# Tuning an antibody Fv against a Prunus DUF7086 domain-containing protein

Target sequence: MLKQRKPEYIEAPFPWAAPKRATVHSLEYLHSNRIGTISGLVQCQKCDESYEISYDLRQKFTEIASYISEHKSSMHDRAPTVWMNPALPDCKHCDQRNCMKPVISKKRSINWLFLFLGQMLGCCQTSELKYFCKHTKNHRTGAKDRVLHLTYLGIYKQLAPHWTP

Starting Fv: VH: QVQLVQSGAEVKKPGSSVKVSCKASGGSSTFIFSSISWVRQAPGQGLEWMGGIAIFLGILNYAQKFQGRVTITADESTSTAYMELSSLRSEDTAVYYCARRDLNDNEVVWGQGTTVTVSS VL: DIQMTQSPSSVSTSVGDRVTITCRASQDIGNGRAWYQQKPGKAPKLLIYDETTLASGVPSRFSGSGSGTDFTLTISTLQPEDFATYYCQQYKILPKTFGGGTKVDIK

The predicted pose of the binder on its target:
């Protein structure tokens, strides 16, 4: 029995997501549509409290762009430790440190831009990162550090297709 | 279509400074999604890149030859980039160009050039 | 710094001729290469970027190609308005650098 081809377009799960799998809108699109704050849900791993946190798009993108500019040659196409083991926010309710993990939904609804800006893509499972690579036509074989590196650079390129810091 | 308009010609004495402006206008592209390069051309000579700024990121780069003498800035509110060259010498006599790269389509447009003459 | 060795330094030619200008980078710079046209008293004009991509409004008689460190601009059928000086540029590795130029003159 032949399986039907997956539809090319999907309902966009966030205002900053394109209606296409594993795709975020460019910085120019986001700016033109007045999307400058990116939010996502986090949950404490100790007390289970959930709340939304927000990032300033320009500030957080600039931090990552500067990091890539400074360190890309030394990465050798593998994610550095800071991406593999993300620093997480502290819980505002229970005083536990480094404990607010992002809430990661089914693959079609992953909040890619939020995870990217918070440098929390390392919280994804390898299969979720390989889903990103598959739908953005990147190589998806290899260990988590390779596919995480590809995912960071893939989202960077979606946001800023011709920027070479 | 984006246009770059540069400030007028200058005659300077050795040891002084010059500040050239480059104002972007027109077109549908947003100024902050560009990088501005400064390129000079001495009489009868080729093109020489001096430095540039990636405006959205605030990243500055200078050619080592000009490090310490050149300052590049941008004012987002007026869509204007500036290049200041200090400690002028006669060999700094050149036409100074700004060039804007659109960081979304990689197209480049140039200003009309600013002639700077350094003479005693 | 990346040296861009451009040749020839000049060519004397006629309308309708095929003109080939070459540029050699001192190391591999990927596709971060461009060609510019400059007429006397005017700013340079972008012709080709990312090695092979024509800039907006540039006629199809201009083409770019390359392999490794070598990059070529070709004008398939020279027109009267094509007499100018041509520069290659690399913009992959800072500082950005230009070739020495090729003057295309009427024979």
């Amino acid at each position: 029995m032949l399986k039907q081809r997956k539809p090319e377009y999907i309902e966009a799960p966030f205002p900053w997501a394109a209606p296409k799998r594993a795709t975020v809108h460019s910085l120019e699109y986001l700016h033109s549509n007045r999307i400058g704050t990116i939010s996502g849900l986090v949950q404490c791993q100790k007390c289970d409290e959930s709340y939304e946190i927000s990032y300033d798009l320009r500030q957080k993108f600039t931090e990552i762009a500067s990091y890539i500019s400074e360190h890309k040659s030394s990465m050798h196409d593998r994610a550095p430790t800071v991406w593999m083991n993300p620093a997480l926010p502290d819980c505002k309710h229970c005083d536990q440190r480094n404990c607010m993990k992002p809430v990661i939904s089914k693959k079609r609804s992953i909040n890619w831009l939020f995870l990217f800006l918070g440098q929390m893509l390392g919280c994804c499972q390898t299969s979720e990162l390989k889903y990103f690579c598959k739908h953005t036509k990147n190589h998806r074989t290899g260990a988590k550090d390779r596919v995480l590196h590809l995912t960071y650079l893939g989202i960077y390129k979606q946001l800023a297709p011709h920027w070479t810091p | 279509q984006v246009q770059l308009v540069q400030s007028g010609a200058e005659v300077k004495k050795p040891g002084s400074s010059v500040k050239v402006s480059c104002k972007a206008s027109g077109g549908s592209s947003t100024f902050i999604f560009s990088s501005i390069s400064w390129v000079r051309q001495a009489p009868g000579q080729g093109l020489e890149w001096m430095g540039g700024i990636a405006i959205f990121l605030g990243i500055l780069n200078y050619a080592q030859k000009f490090q310490g003498r050149v300052t590049i800035t941008a004012d987002e509110s007026t869509s204007t980039a500036y290049m200041e060259l200090s400690s002028l010498r006669s060999e700094d006599t050149a036409v100074y160009y700004c060039a804007r790269r659109d960081l979304n389509d990689n197209e480049v447009v140039w200003g009309q050039g600013t002639t700077v003459t350094v003479s005693s | 710094d990346i040296q861009m060795t451009q040749s020839p330094s000049s060519v004397s030619t006629s309308v309708g001729d095929r003109v080939t200008i070459t540029c050699r980078a001192s190391q591999d710079i990927g596709n971060g290469r461009a060609w510019y046209q400059q007429k006397p008293g005017k700013a340079p004009k972008l012709l080709i970027y990312d090695e092979t991509t024509l800039a907006s409004g540039v006629p199809s008689r201009f083409s770019g190609s390359g392999s490794g460190t070598d990059f070529t601009l070709t004008i398939s059928t020279l027109q009267p308005e094509d007499f100018a000086t041509y520069y290659c540029q690399q913009y992959k590795i800072l500082p950005k650098t230009f070739g020495g130029g090729t003057k295309v003159d009427i024979k």

The target was a DUF7086 domain-containing protein from Prunus, or possibly one domain of it. Numbering runs sequentially along each chain, with no antibody scheme applied. Computed structures and scores, not experiments, lie behind every contact and binding outcome here.

The site combined a helical stretch of the target (L27, E28, H31), a second helical stretch (R58, F61, T62, A65) and a loop carrying H162 and W163. In the starting model, heavy-chain CDR-H1 met the first stretch, CDR-H2 the second and CDR-H3 the loop, and all three reached target W163.

## The aromatic residues of CDR-H1 and CDR-H2

Heavy-chain F33->Y: a far worse predicted binder than the starting design. The phenylalanine had rested against target L27, E28, H31 and W163, spanning helix and loop. With tyrosine, the antibody could not be placed confidently on the target, so there were no new contacts to inspect. The added hydroxyl may have lacked room or a hydrogen-bonding partner.

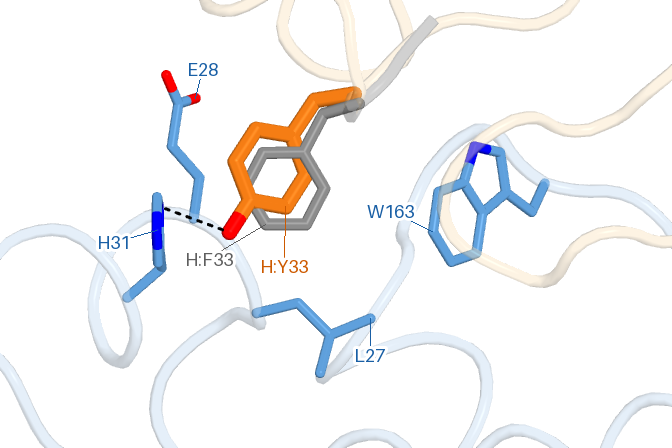
Heavy-chain F33->Y, with the old side chain in gray, the new one in orange, and target L27, E28, H31 and W163 in blue. These views use one predicted model apiece and draw its polar contacts as dashes; the text goes by what most predictions agree on, which may be fewer bonds.

In silico, heavy-chain F56->L sharply lowered affinity for the target. The original ring lay against target L27, R58, F61 and W163, while the backbone hydrogen-bonded to R58. The leucine variant gave no reliable binding geometry. Leucine is hydrophobic but smaller and not flat, which suggested that this patch needed the reach or shape of a ring.

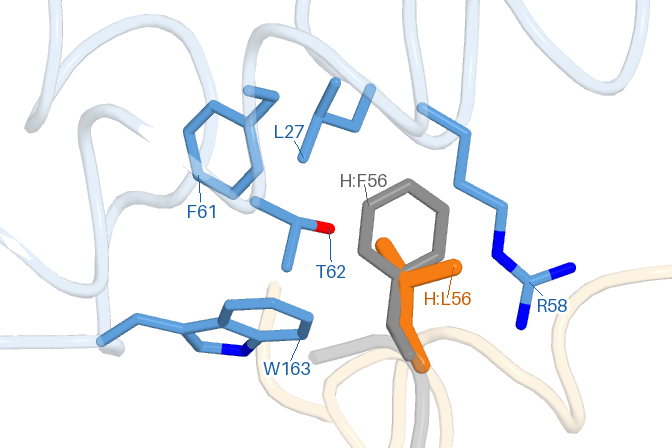
Heavy-chain F56->L beside target L27, R58, F61, T62 and W163.

The predicted effect of heavy-chain F33->N on binding was strongly unfavorable. Asparagine put a short, polar amide where the ring had covered target L27 and W163, and no trustworthy complex emerged. It probably offered too little nonpolar surface and was costly to strip of water.

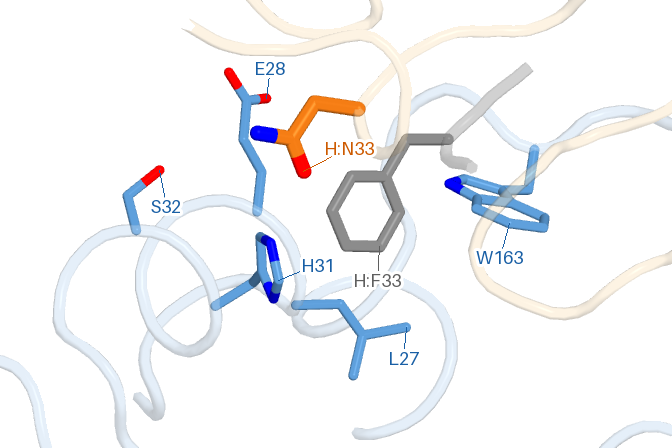
Heavy-chain F33->N with target L27, E28, H31, S32 and W163.

The heavy-chain F33->Q/I55->L variant was modelled as binding far less tightly than the running best, still the starting design. Heavy-chain I55 had only grazed target R58, whereas F33 had broad contacts, and the variant's position on the target was uncertain. Losing the ring was the likelier cause, although neither change was tested alone.

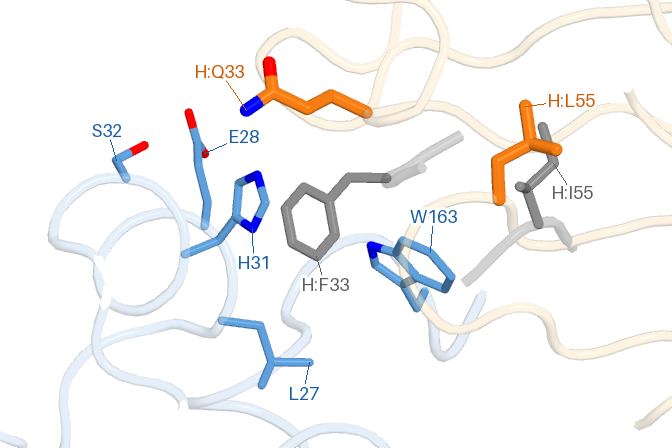
Heavy-chain F33->Q/I55->L with target L27, E28, H31, S32 and W163.

Swapped into the running best, heavy-chain F33->I severely impaired predicted binding. Again, no dependable arrangement replaced the contacts with target L27, E28, H31 and W163. Isoleucine kept the position nonpolar, so hydrophobicity alone seemed insufficient. A branched chain cannot offer histidine and tryptophan the flat face that a phenyl ring does.

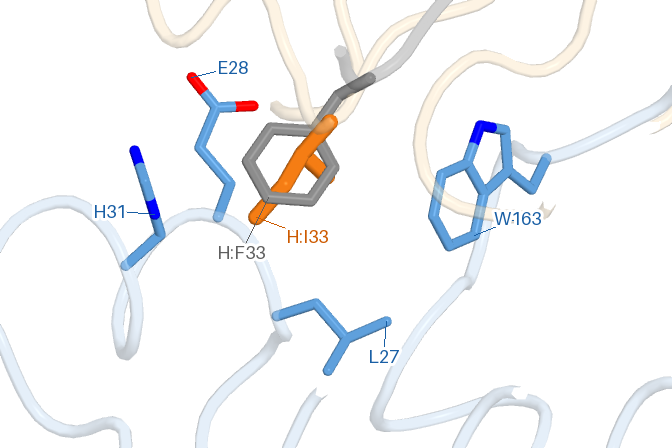
Heavy-chain F33->I beside target L27, E28, H31 and W163.

Heavy-chain F33->R/N106->T: a much poorer binder in the computation. The variant replaced both the ring and a CDR-H3 asparagine that had leaned on target H162, and it could not be positioned reliably. Arginine might in principle pair with target E28, but it also brought charge to the nonpolar surface of L27 and W163. The share due to threonine was unknown.

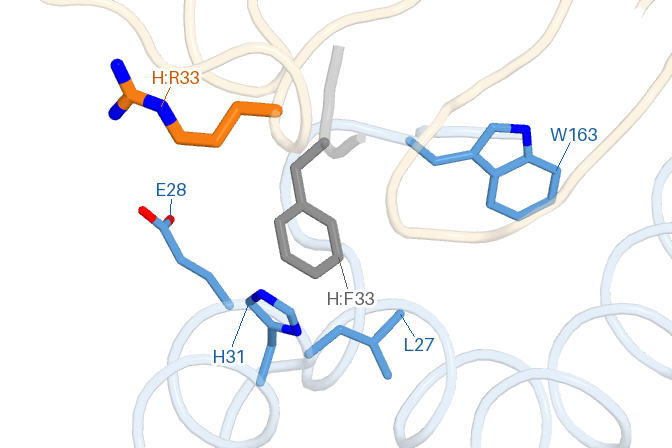
Heavy-chain F33->R with target L27, E28, H31 and W163.

In silico, heavy-chain F56->Y raised affinity, and this variant became the running best. Tyrosine kept the packing against target L27, R58, F61 and W163, along with the backbone hydrogen bond to R58. No new contact explained the gain. Evidently the model could accommodate a hydroxyl here, unlike at heavy-chain position 33, perhaps because this ring's tip had access to water.

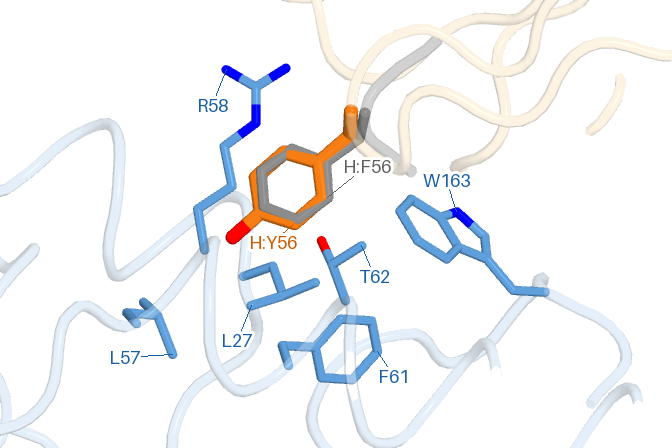
Heavy-chain F56->Y among target L27, L57, R58, F61, T62 and W163.

For heavy-chain Y56->W/D105->Y, the computed effect on binding was very unfavorable. Tryptophan retained the tyrosine's contacts and also reached target L57, while heavy-chain position 105 lost its faint touch on target H162. Backbone hydrogen bonds from heavy-chain I55 to target R58 and from heavy-chain N104 to target H162 disappeared, although heavy-chain L103 gained one with H162. Either bulkier residue could have displaced its neighbours, and both changes were dropped.

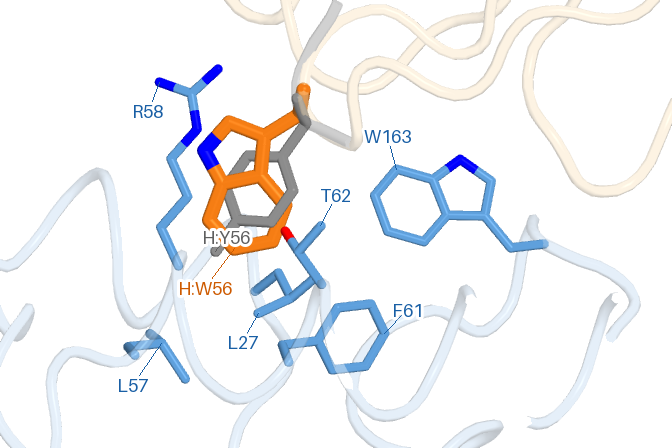
Heavy-chain Y56->W among target L27, L57, R58, F61, T62 and W163.

## Along CDR-H1 and into CDR-H3

The heavy-chain I32->D variant was predicted to bind much less tightly than the running best. Isoleucine had sat against target H31, whereas aspartate merely brushed target R58 and formed no salt bridge. Heavy-chain Y56 also lost contact with target F61, suggesting that the short, charged replacement disturbed packing beyond its own loop.

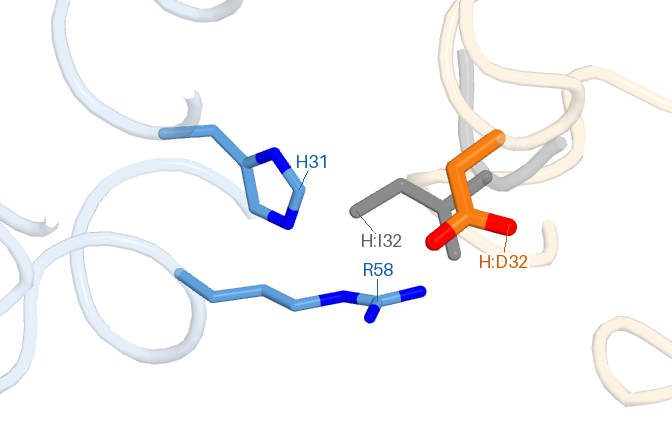
Heavy-chain I32->D with target H31 and R58.

Introduced into the running best, heavy-chain F33->R/D105->N greatly weakened modelled binding. Heavy-chain D105 had made only a glancing contact with target H162, while F33 had bridged helix and loop. No credible complex was found. The two changes were not separated, but the result matched every other variant that removed this phenylalanine.

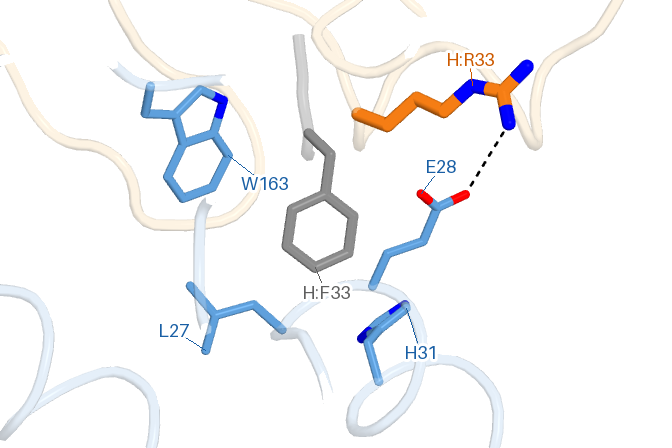
Heavy-chain F33->R beside target L27, E28, H31 and W163.

Heavy-chain S29->N/L103->P: about the same predicted binding, so neither change was kept. Heavy-chain position 29 skimmed target E28 before and after. Heavy-chain L103 had packed against target W163 and made a backbone hydrogen bond to it, whereas proline only lightly touched target H162 and W163. The contacts did not explain why that loss cost so little.

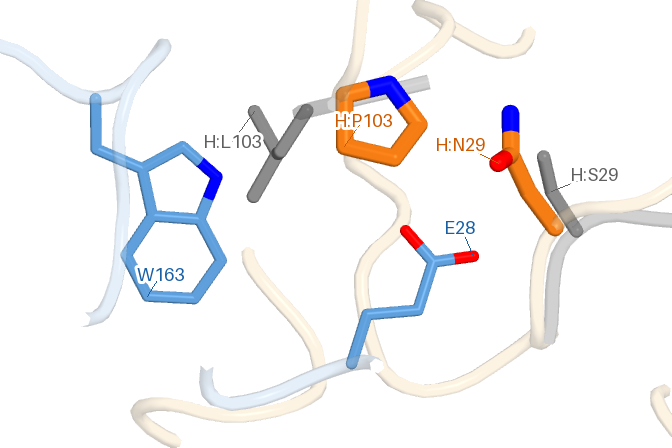
Heavy-chain S29->N/L103->P with target E28 and W163.

## Around target W163 and E28

In silico, heavy-chain L57->V/light-chain K92->D increased affinity, and both changes joined the running best. Valine touched the same target residues as leucine (F61, T62, A65 and W163), and heavy-chain I59 newly reached target A65. The smaller side chain may have let CDR-H2 settle closer. Light-chain position 92 had no persistent target contact in either form, but its charge reversal could have acted indirectly, so neither change could be credited alone.

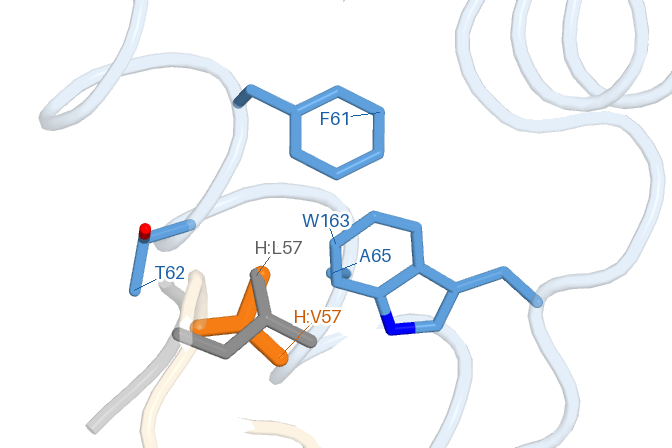
Heavy-chain L57->V beside target F61, T62, A65 and W163.

The predicted effect of heavy-chain L103->W was favorable, and it was carried forward. By this stage the leucine lay against target W163 and shared a backbone-to-backbone hydrogen bond with target H162. Tryptophan preserved both and extended to target A160, plausibly because its broad ring covered more of the loop.

Other contacts shifted too. Heavy-chain T30 gained a hydrogen bond to target E28, and heavy-chain I59 met target W163. Meanwhile, heavy-chain Y56 parted from target W163, and heavy-chain V57 from target A65.

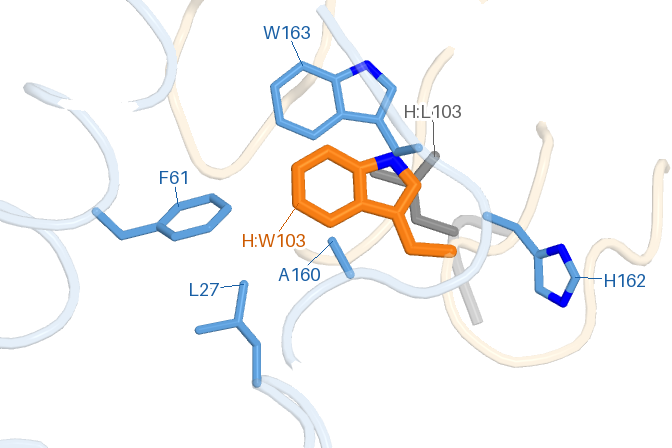
Heavy-chain L103->W with target L27, F61, A160, H162 and W163.

The heavy-chain A54->N variant was expected to bind less tightly than the running best. Alanine had nestled against target W163, and asparagine kept that contact while adding a hydrogen bond to it. The contacts alone therefore did not account for the decline. Crowding, or the cost of burying an amide, may have outweighed the new bond.

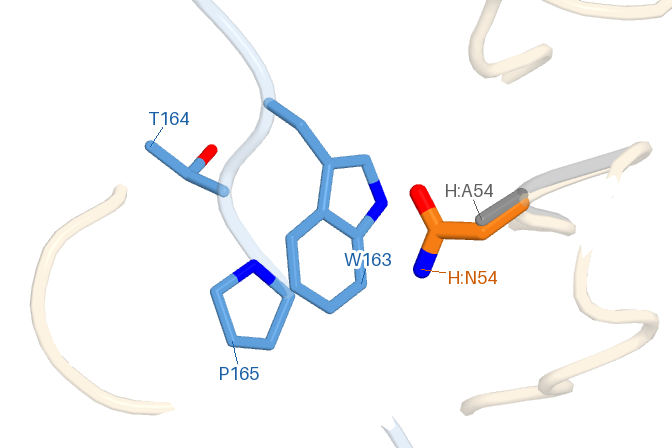
Heavy-chain A54->N beside target W163, T164 and P165.

Placed in the running best, heavy-chain A54->N/N104->D badly impaired computed binding. Heavy-chain N104 had packed against target E28 and hydrogen-bonded to it, but aspartate set a negative charge beside that glutamate. Heavy-chain D102 also ended up near target E28, and heavy-chain T30 lost its bond to it. Heavy-chain N54 touched target W163, this time without a hydrogen bond. Since A54->N alone had done less harm, the extra loss probably came from exchanging a hydrogen-bond donor for a repelling charge.

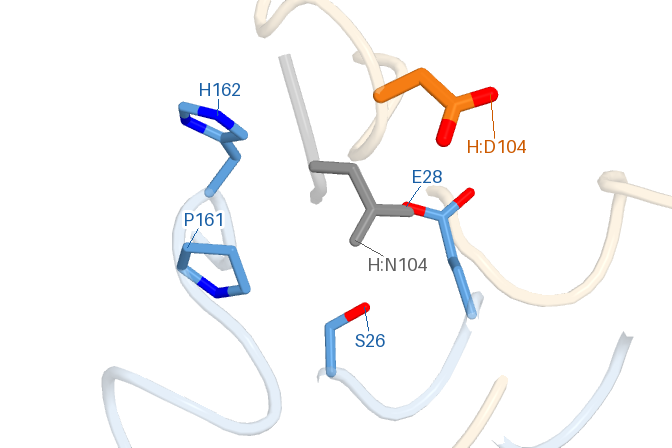
Heavy-chain N104->D with target S26, E28, P161 and H162.

## The whole interface

The best design overall carried heavy-chain F56->Y/L57->V/L103->W and light-chain K92->D. It was predicted to bind far better than the start, with a confidently modelled interface.

Final Fv: VH: QVQLVQSGAEVKKPGSSVKVSCKASGGSSTFIFSSISWVRQAPGQGLEWMGGIAIYVGILNYAQKFQGRVTITADESTSTAYMELSSLRSEDTAVYYCARRDWNDNEVVWGQGTTVTVSS VL: DIQMTQSPSSVSTSVGDRVTITCRASQDIGNGRAWYQQKPGKAPKLLIYDETTLASGVPSRFSGSGSGTDFTLTISTLQPEDFATYYCQQYDILPKTFGGGTKVDIK

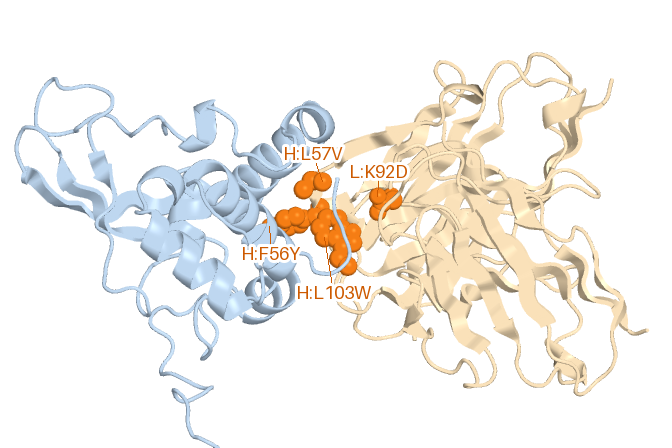
The final complex, with the target in pale blue, the binder in pale orange and the side chains that differ from the start as orange spheres.

The predictions favored three heavy-chain aromatics: phenylalanine at 33 against target L27, E28 and H31, tyrosine at 56 against target L27, R58 and F61, and tryptophan at 103 against target A160 and W163. Position 33 looked the least forgiving, while 103 appeared more tolerant. Nonpolar heavy-chain A54, V57 and I59 completed the cover around target W163.

On the polar side, the favored design offered target E28 neutral hydrogen-bond donors, heavy-chain T30 and N104. It also retained heavy-chain N106 against target H162 and a salt bridge from heavy-chain framework residue E76 to target R58, although E76 was never varied.

On the heavy chain, the predictions argued against replacing F33, even with tyrosine, trading the ring at 56 for leucine, or enlarging A54 to asparagine. They also disfavored aspartate at 32 and, most likely, at 104, where it faced the negative charge of target E28.